Reshaping a nanobody against an ADP-ribosyl-(dinitrogen reductase) hydrolase

We start with a nanobody that sits against its target using all three CDR loops and some framework. The target is ADP-ribosyl-(dinitrogen reductase) hydrolase from a Halothiobacillaceae bacterium, possibly just one domain of it.

Target: MELLISQRIKEKLLAKTPPVHEDEIAQCFANRSGKFLIDLRAEHQTDPATRWFIAETNAGRQLKVIFVPTEDGIRIKSAYDPEPAAVRLYYDKAFN

Starting nanobody: QVQLVESGGGLVQAGGSLRLSCTASGYIDNINAMAWYRQAPGKERELVAAITRYGYTIYADSVKGRFTISRDNTKNTVSLQMDSLKPEDTAVYYCNAQRPNFRNLDLDDFWGQGTQVTVSS

Modelled complex:
């Protein structure tokens, strides 16, 4: 599966503090420890459905990664450092 | 293609301690999470604790403060230190390991044979 990141999204990711690099997103997919969750919020309901997960980069940085699976690959919508509550929520759902 | 071997179960008095151990072998590349689950008779299997490759730990509320999960990535071993054991901790404990399936968006799960823990009052 190939990661598809538009130029607009690349610029958003690099503007984060600290910046999120494309290799960090790839590391998160490789290091994934739980299921992908479906984003059920009304403003993010898409076809195909937007999915998300939390994982660690190879340096141990936790990122929330938001994506849409497509025929051509995995389209990245966003990635950022999650709040601690979101990390707990993810792992509670992803391992149960 | 992944084998999980558990040890350390047994019978213990309430308030006592046990340490479970599980070693992964075979094709262990990209084993990202390891976990302990338990199943008591007549109940559904439930997560007890999990640990990611980089050390983030997850505990069921019922065991927080009493159980400690740890992992040795060089030996591919996960351990569960169980202290202040209660009769309600009685169950078969299963080691679990997870690997992302790079052909699709699924996870591959691997399970040990289970080890009995019995806590007498």
């Amino acid at each position: 599966m190939e990661l598809l990141i538009s130029q607009r999204i690349k610029e958003k990711l690099l503007a984060k503090t600290p910046p999120v690099h494309e290799d960090e997103i790839a590391q998160c997919f490789a290091n994934r420890s739980g299921k992908f969750l479906i984003d059920l919020r009304a403003e993010h309901q898409t076809d195909p459905a937007t999915r998300w997960f939390i994982a660690e980069t190879n340096a141990g940085r936790q990122l929330k990664v938001i994506f849409v699976p497509t025929e051509d690959g995995i389209r990245i919508k966003s990635a950022y450092d999650p709040e601690p509550a979101a990390v707990r929520l993810y792992y509670d759902k992803a391992f149960n | 293609q992944v084998q999980l071997v558990e040890s350390g179960g047994g019978l213990v008095q309430a308030g006592g301690s046990l340490r479970l151990s599980c070693t992964a072998s075979g094709y262990i590349d990209n084993i990202n999470a390891m976990a302990w689950y338990r199943q008591a008779p007549g109940k559904e299997r439930e997560l007890v604790a999990a640990i990611t490759r980089y050390g983030y730990t997850i505990y069921a509320d019922s065991v927080k403060g009493r159980f400690t999960i740890s992992r040795d990535n060089t030996k591919n071993t996960v351990s569960l230190q169980m202290d202040s054991l209660k009769p309600e901790d009685t169950a078969v404990y299963y080691c679990n390991a997870q690997r992302p399936n790079f052909r699709n968006l699924d996870l591959d799960d691997f399970w040990g044979q289970g080890t009995q823990v019995t806590v007498s009052s």

Numbering is sequential along each chain. Every structure and binding effect here is computed, and none has been tested experimentally.

The binder's N32, in CDR1, hydrogen-bonds to the backbone of target A30, N31 and R32. CDR2 spans target E56, Y91 and F95, while framework Y37 bonds to that phenylalanine's backbone. CDR3 lies along the target's loop from R32 to F36. We compare each mutant with the parent sequence, meaning the best design so far.

We begin with A50T, Y54F and L105R. In silico, affinity declines relative to the parent sequence. Binder T50 still touches target F95, but F54 cannot hydrogen-bond to target N58, and R105 gives up leucine's contacts with target M1 and F36. A charge may suit that greasy patch poorly, though three replacements share the result.

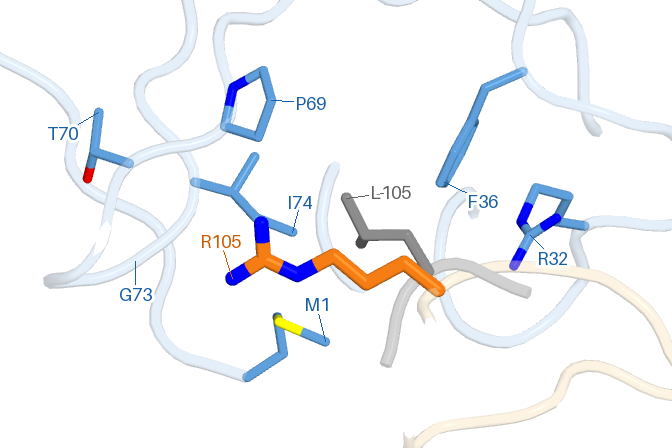
L105R near target M1, R32 and F36, with the old side chain gray, the new one orange and target residues blue. Each close-up shows one of several predicted models, with close polar atoms joined by dashes; the text goes by what most predictions agree on, which may be fewer bonds.

For Y54W with L105W, the predicted outcome is essentially no change. Binder W54 loses target N58. W105 adds hydrophobic contacts with target F29 and I74 but drops the backbone hydrogen bond to target R32. Gains and losses may cancel, and we keep the parent sequence.

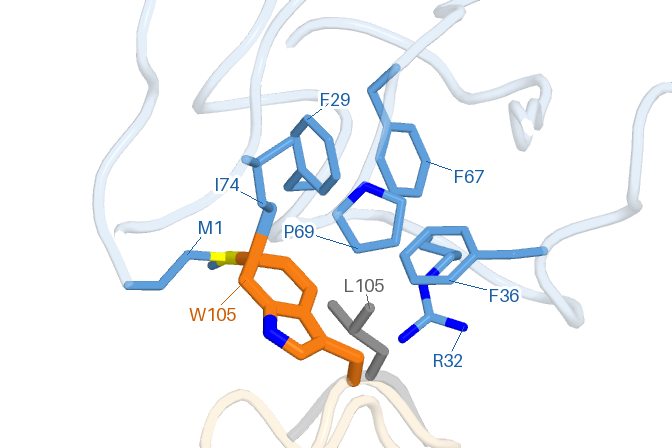
L105W among target M1, F29, F36 and I74.

If we introduce F102L, what we see is tighter predicted binding. Both side chains rest on A30 in a target helix, so the contacts do not explain the gain. Perhaps the smaller leucine lets CDR3 settle more comfortably. This mutant becomes the parent sequence.

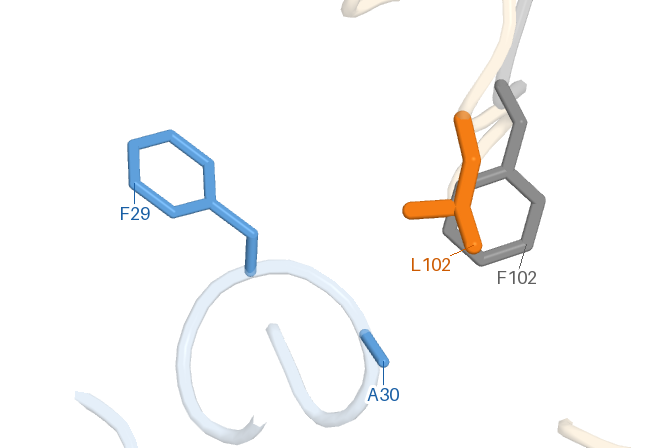
F102L beside target F29 and A30.

What N32L, Y56I and R103V produce is much weaker predicted binding, with no reliable docking. The binder's R103 only grazed target M1, while its Y56 covered target V87 and Y91. Leucine at binder position 32 cannot make asparagine's side-chain hydrogen bonds, a plausible cause that we cannot separate from the others.

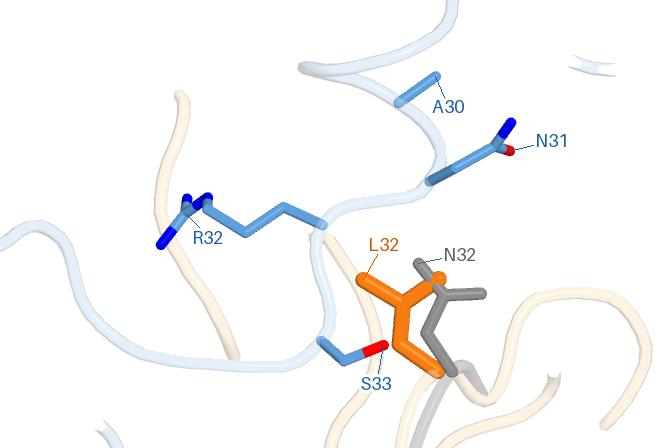
N32L laid onto the earlier pose, near target A30, N31, R32 and S33.

Carrying A50W, D106Y and L107S, the binder forms a far weaker predicted interaction, and its placement is uncertain. Tryptophan may crowd target F95 where alanine fitted. Serine offers little to replace leucine's packing on target R32, G34 and K35, and the binder's D106 bonded to that same arginine through the backbone.

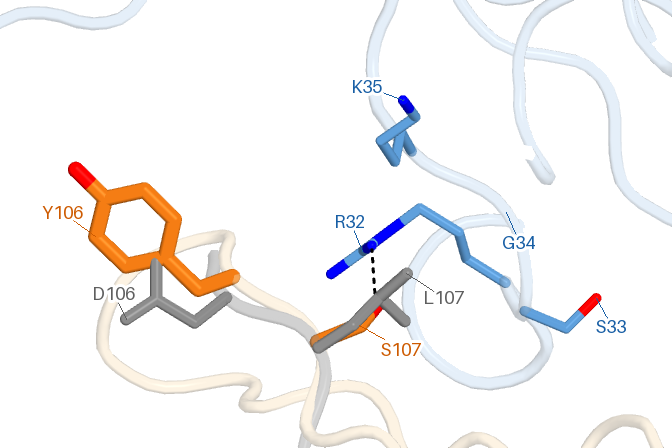
L107S and D106Y along target R32, S33, G34 and K35.

Think of R53E with Y56M as a large predicted downgrade, again without a dependable pose. The first reverses the charge of a CDR2 residue that hydrogen-bonded to target N31, and may repel the target's acidic E56. The second takes a ring off target V87 and Y91.

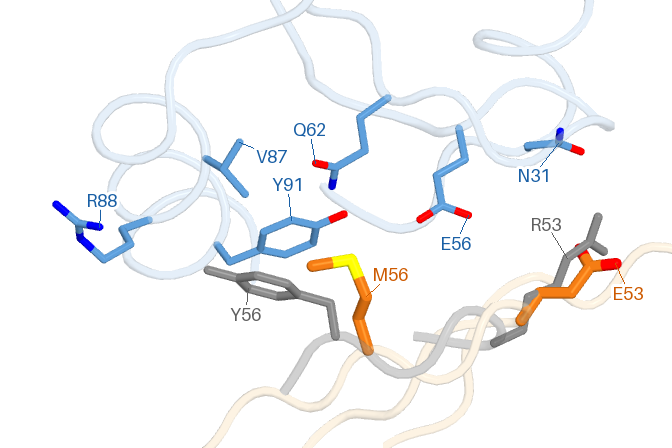
Y56M and R53E near target N31, E56, V87 and Y91.

With N30S, T52V and L105D, computed affinity falls sharply, and no convincing complex forms. Binder N30 had no stable contact, and T52 lay against target S33 and Y91. The parent's L105 nestles among target M1, F29, F36 and I74, where burying aspartate would probably be costly.

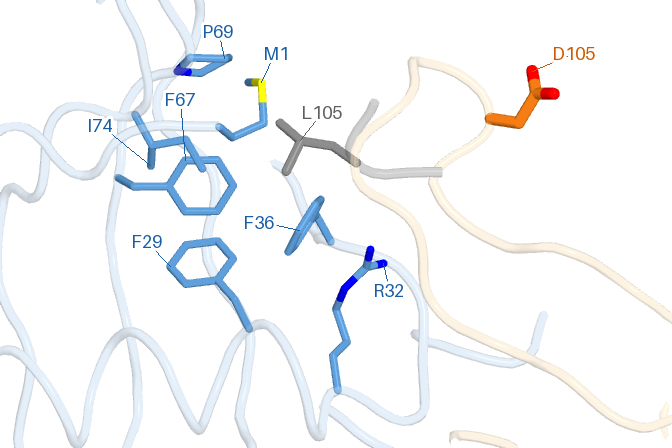
L105D laid onto the earlier pose, among target M1, F29, F36 and I74.

The predicted outcome of R103K for engagement of the target is about the same as before. Either positive side chain merely brushes target M1, so there is probably little to gain or lose. The parent sequence keeps arginine.

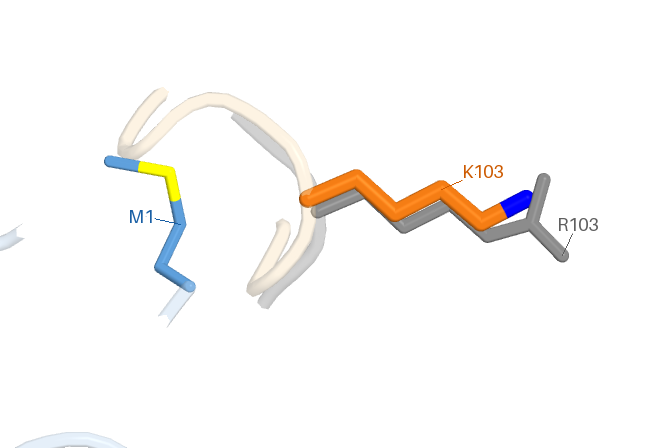
R103K near target M1.

If we introduce N30L, T52K and Y54E, we see much looser predicted binding and no trustworthy pose. Binder position 30 had no lasting partner to lose. But a long lysine must now fit beside target S33 and Y91, and glutamate replaces a ring touching target N31 and E56, possibly setting acid against acid.

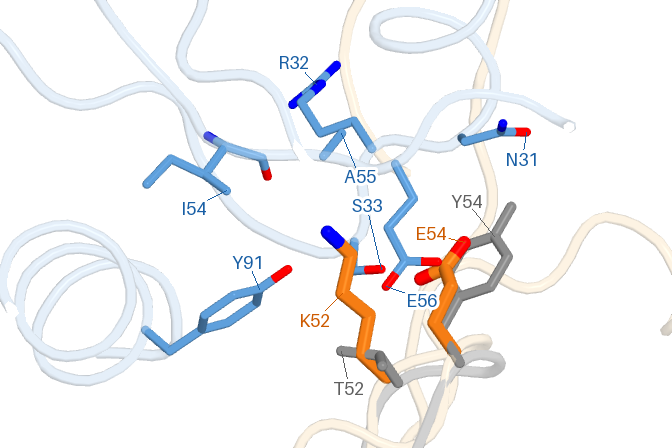
T52K and Y54E laid onto the earlier pose, near target N31, S33, E56 and Y91.

What I58V, L105Q and D106Y produce is weaker predicted binding. Binder V58 keeps target Y91 and F95. Q105 hydrogen-bonds to target R51 but retains only F36 of the hydrophobic cluster, and both it and Y106 lose their backbone bonds to target R32. New CDR2 hydrogen bonds apparently cannot compensate.

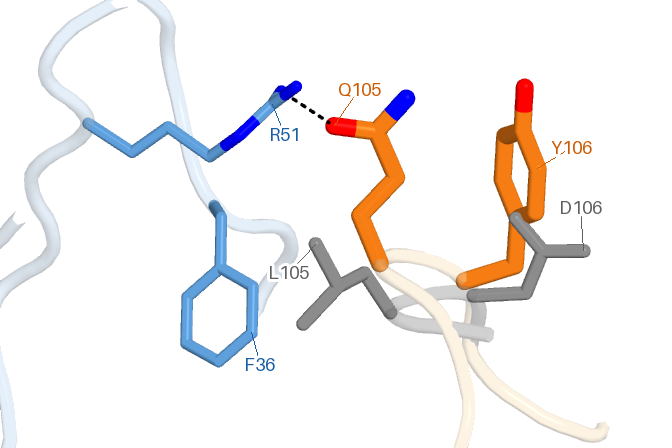
L105Q and D106Y near target F36 and R51, with the old binder laid onto the new pose.

Carrying L105V and L107I, the binder is predicted to interact more weakly than the parent sequence. The shorter valine reaches only F36 in the target's cluster, and isoleucine trades target R32 and K35 for S33. Binder D106 also loses its backbone bond. Shape seems to matter here as well as greasiness.

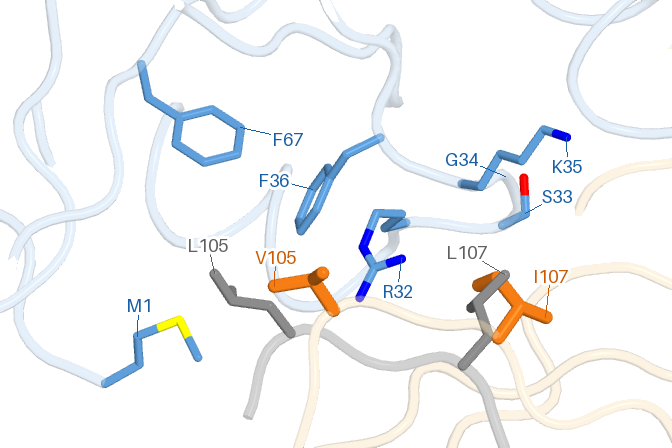
L105V and L107I beside target R32, S33, G34, K35 and F36.

Think of Y54F with Y56T as a predicted upgrade. Binder F54 still lies on target N31 and E56, without tyrosine's hydrogen bond to N31. Binder T56 keeps target Y91 but releases V87. Lost contacts hardly explain a gain, though a less crowded CDR2 might. Both replacements join the parent sequence.

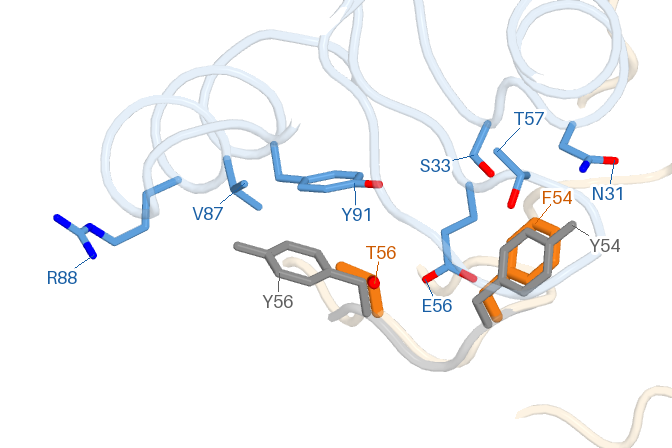
Y54F and Y56T near target N31, E56, V87 and Y91.

Next come A33I and R103Y. In silico, affinity drops steeply. Binder Y103 only skims target M1, as arginine did. In CDR1, isoleucine keeps target F95 but loses target S33, and the binder's Y37, L47 and A50 all let go of F95. Branching close to the backbone may disturb that arrangement, although this replacement is not tested alone.

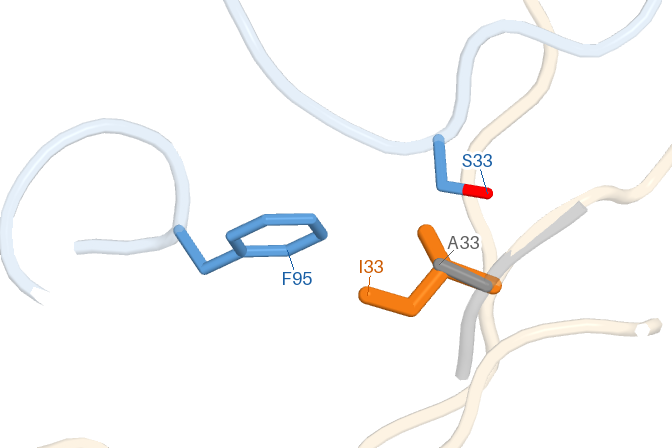
A33I beside target S33 and F95.

The predicted outcome of F54H is a loss. Histidine keeps target E56 but not N31, and framework L47 loses target F95. This single replacement suggests that a smaller, more polar ring covers the surface less well.

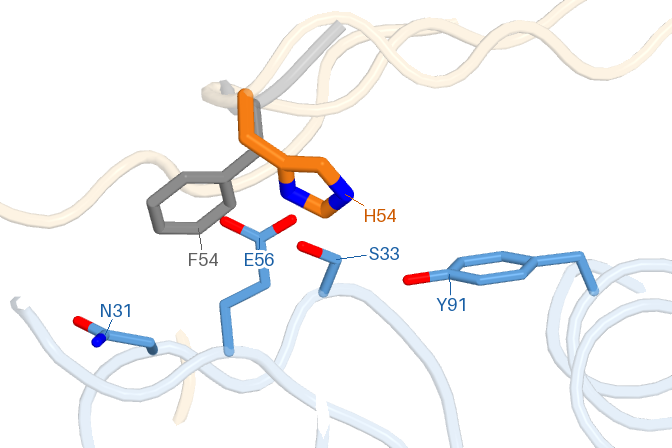
F54H near target N31, S33, E56 and Y91.

If we introduce T56F, predicted binding is looser. The ring reaches target V87 as well as Y91, and binder T52 regains Y91 too. More contact is therefore no guarantee of improvement, and we can infer that threonine suits this position better than phenylalanine.

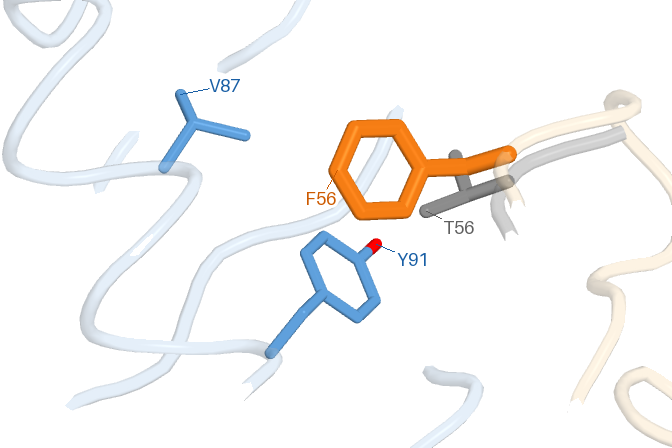
T56F against target V87 and Y91.

What T56Y and D106W produce is weaker predicted binding. Tyrosine likewise recovers target V87. Binder W106 preserves the backbone bond to target R32, but L102 loses one to target M1. This fits a dislike of rings at binder position 56, though tryptophan may contribute.

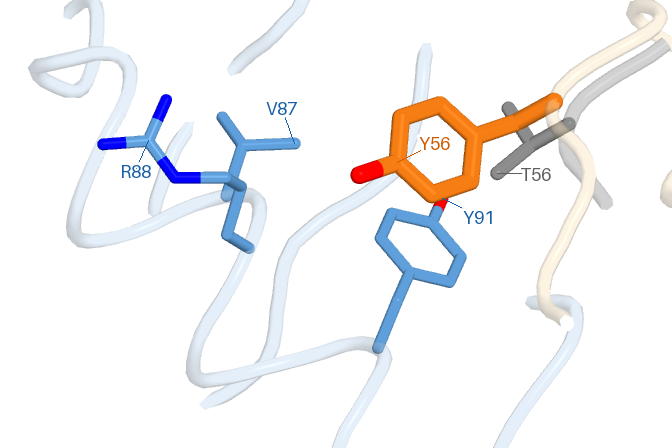
T56Y near target V87, R88 and Y91.

Carrying A33S, L102F and L105T, the binder forms a much weaker predicted interaction. Its new serine gains a hydrogen bond to the backbone of the target's S33. However, binder F102 lacks leucine's backbone bond to target M1, and T105 no longer reaches target F29 or I74. The CDR3 losses probably outweigh the gain.

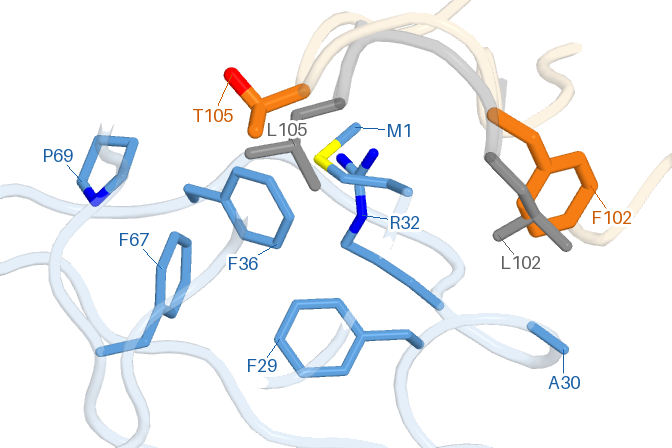
L105T and L102F near target M1, F29, A30 and F36.

Think of T56F, L105F and D106N as a large predicted downgrade. Binder F56, already unfavorable alone, again touches target V87. N106 keeps its backbone bond to target R32, but F105 loses its own and shifts from target M1, F29 and I74 toward R51, F67 and P69, retaining F36. That shift may unseat CDR3.

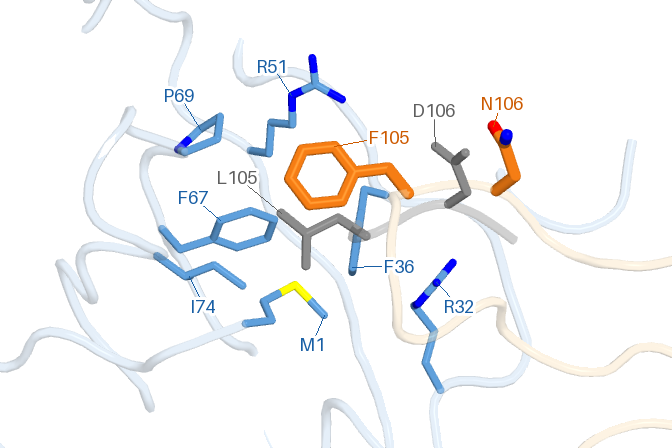
L105F and D106N near target R32, F36, R51, F67 and P69.

Now take A33L, Q98R and P100A. In silico, affinity improves over the parent sequence. Binder L33 keeps both target S33 and F95, unlike isoleucine. Where glutamine made only glancing contact, R98 rests on target S33 and hydrogen-bonds to its backbone. A100, like proline, hardly meets the target. Binder L47 and T52 gain bonds to target N96 and E56, respectively, while a few other contacts go. No replacement can claim sole credit, and we keep all three.

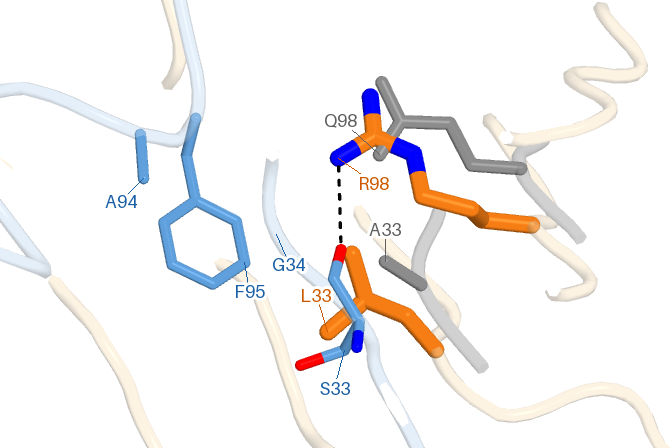
Q98R and A33L near target S33, G34, A94 and F95.

That gives us the best design overall, carrying A33L, Y54F, Y56T, Q98R, P100A and F102L. It is predicted to bind far better than the start, with a confidently modeled interface.

Final nanobody: QVQLVESGGGLVQAGGSLRLSCTASGYIDNINLMAWYRQAPGKERELVAAITRFGTTIYADSVKGRFTISRDNTKNTVSLQMDSLKPEDTAVYYCNARRANLRNLDLDDFWGQGTQVTVSS

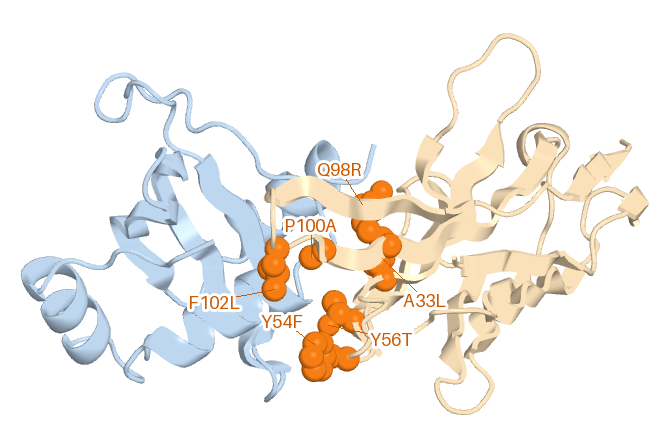
The final complex, with the target pale blue, the binder pale orange and side chains that differ from the start as orange spheres.

So what does this target want? The predictions favor hydrogen bonds to its backbone from A30 to S33, supplied by binder N32, R98 and the main chain of L105 and D106. Around these they favor leucines: binder 102 on target F29 and A30, 105 in the cluster of target M1, F29, F36 and I74, and 107 along the target loop. Target F95 is held by the binder's hydrophobic L33, L47 and I58, with a hydrogen bond from Y37. Near target E56, the favored arrangement is phenylalanine at binder 54 between small, hydrogen-bonding threonines at 52 and 56.

The predictions argue against histidine at binder 54 and phenylalanine at 56. More tentatively, because these came with other replacements, they discourage charged, polar or shortened side chains at binder 105, acids at 53 or 54, isoleucine at 33, and giving up the asparagine at 32.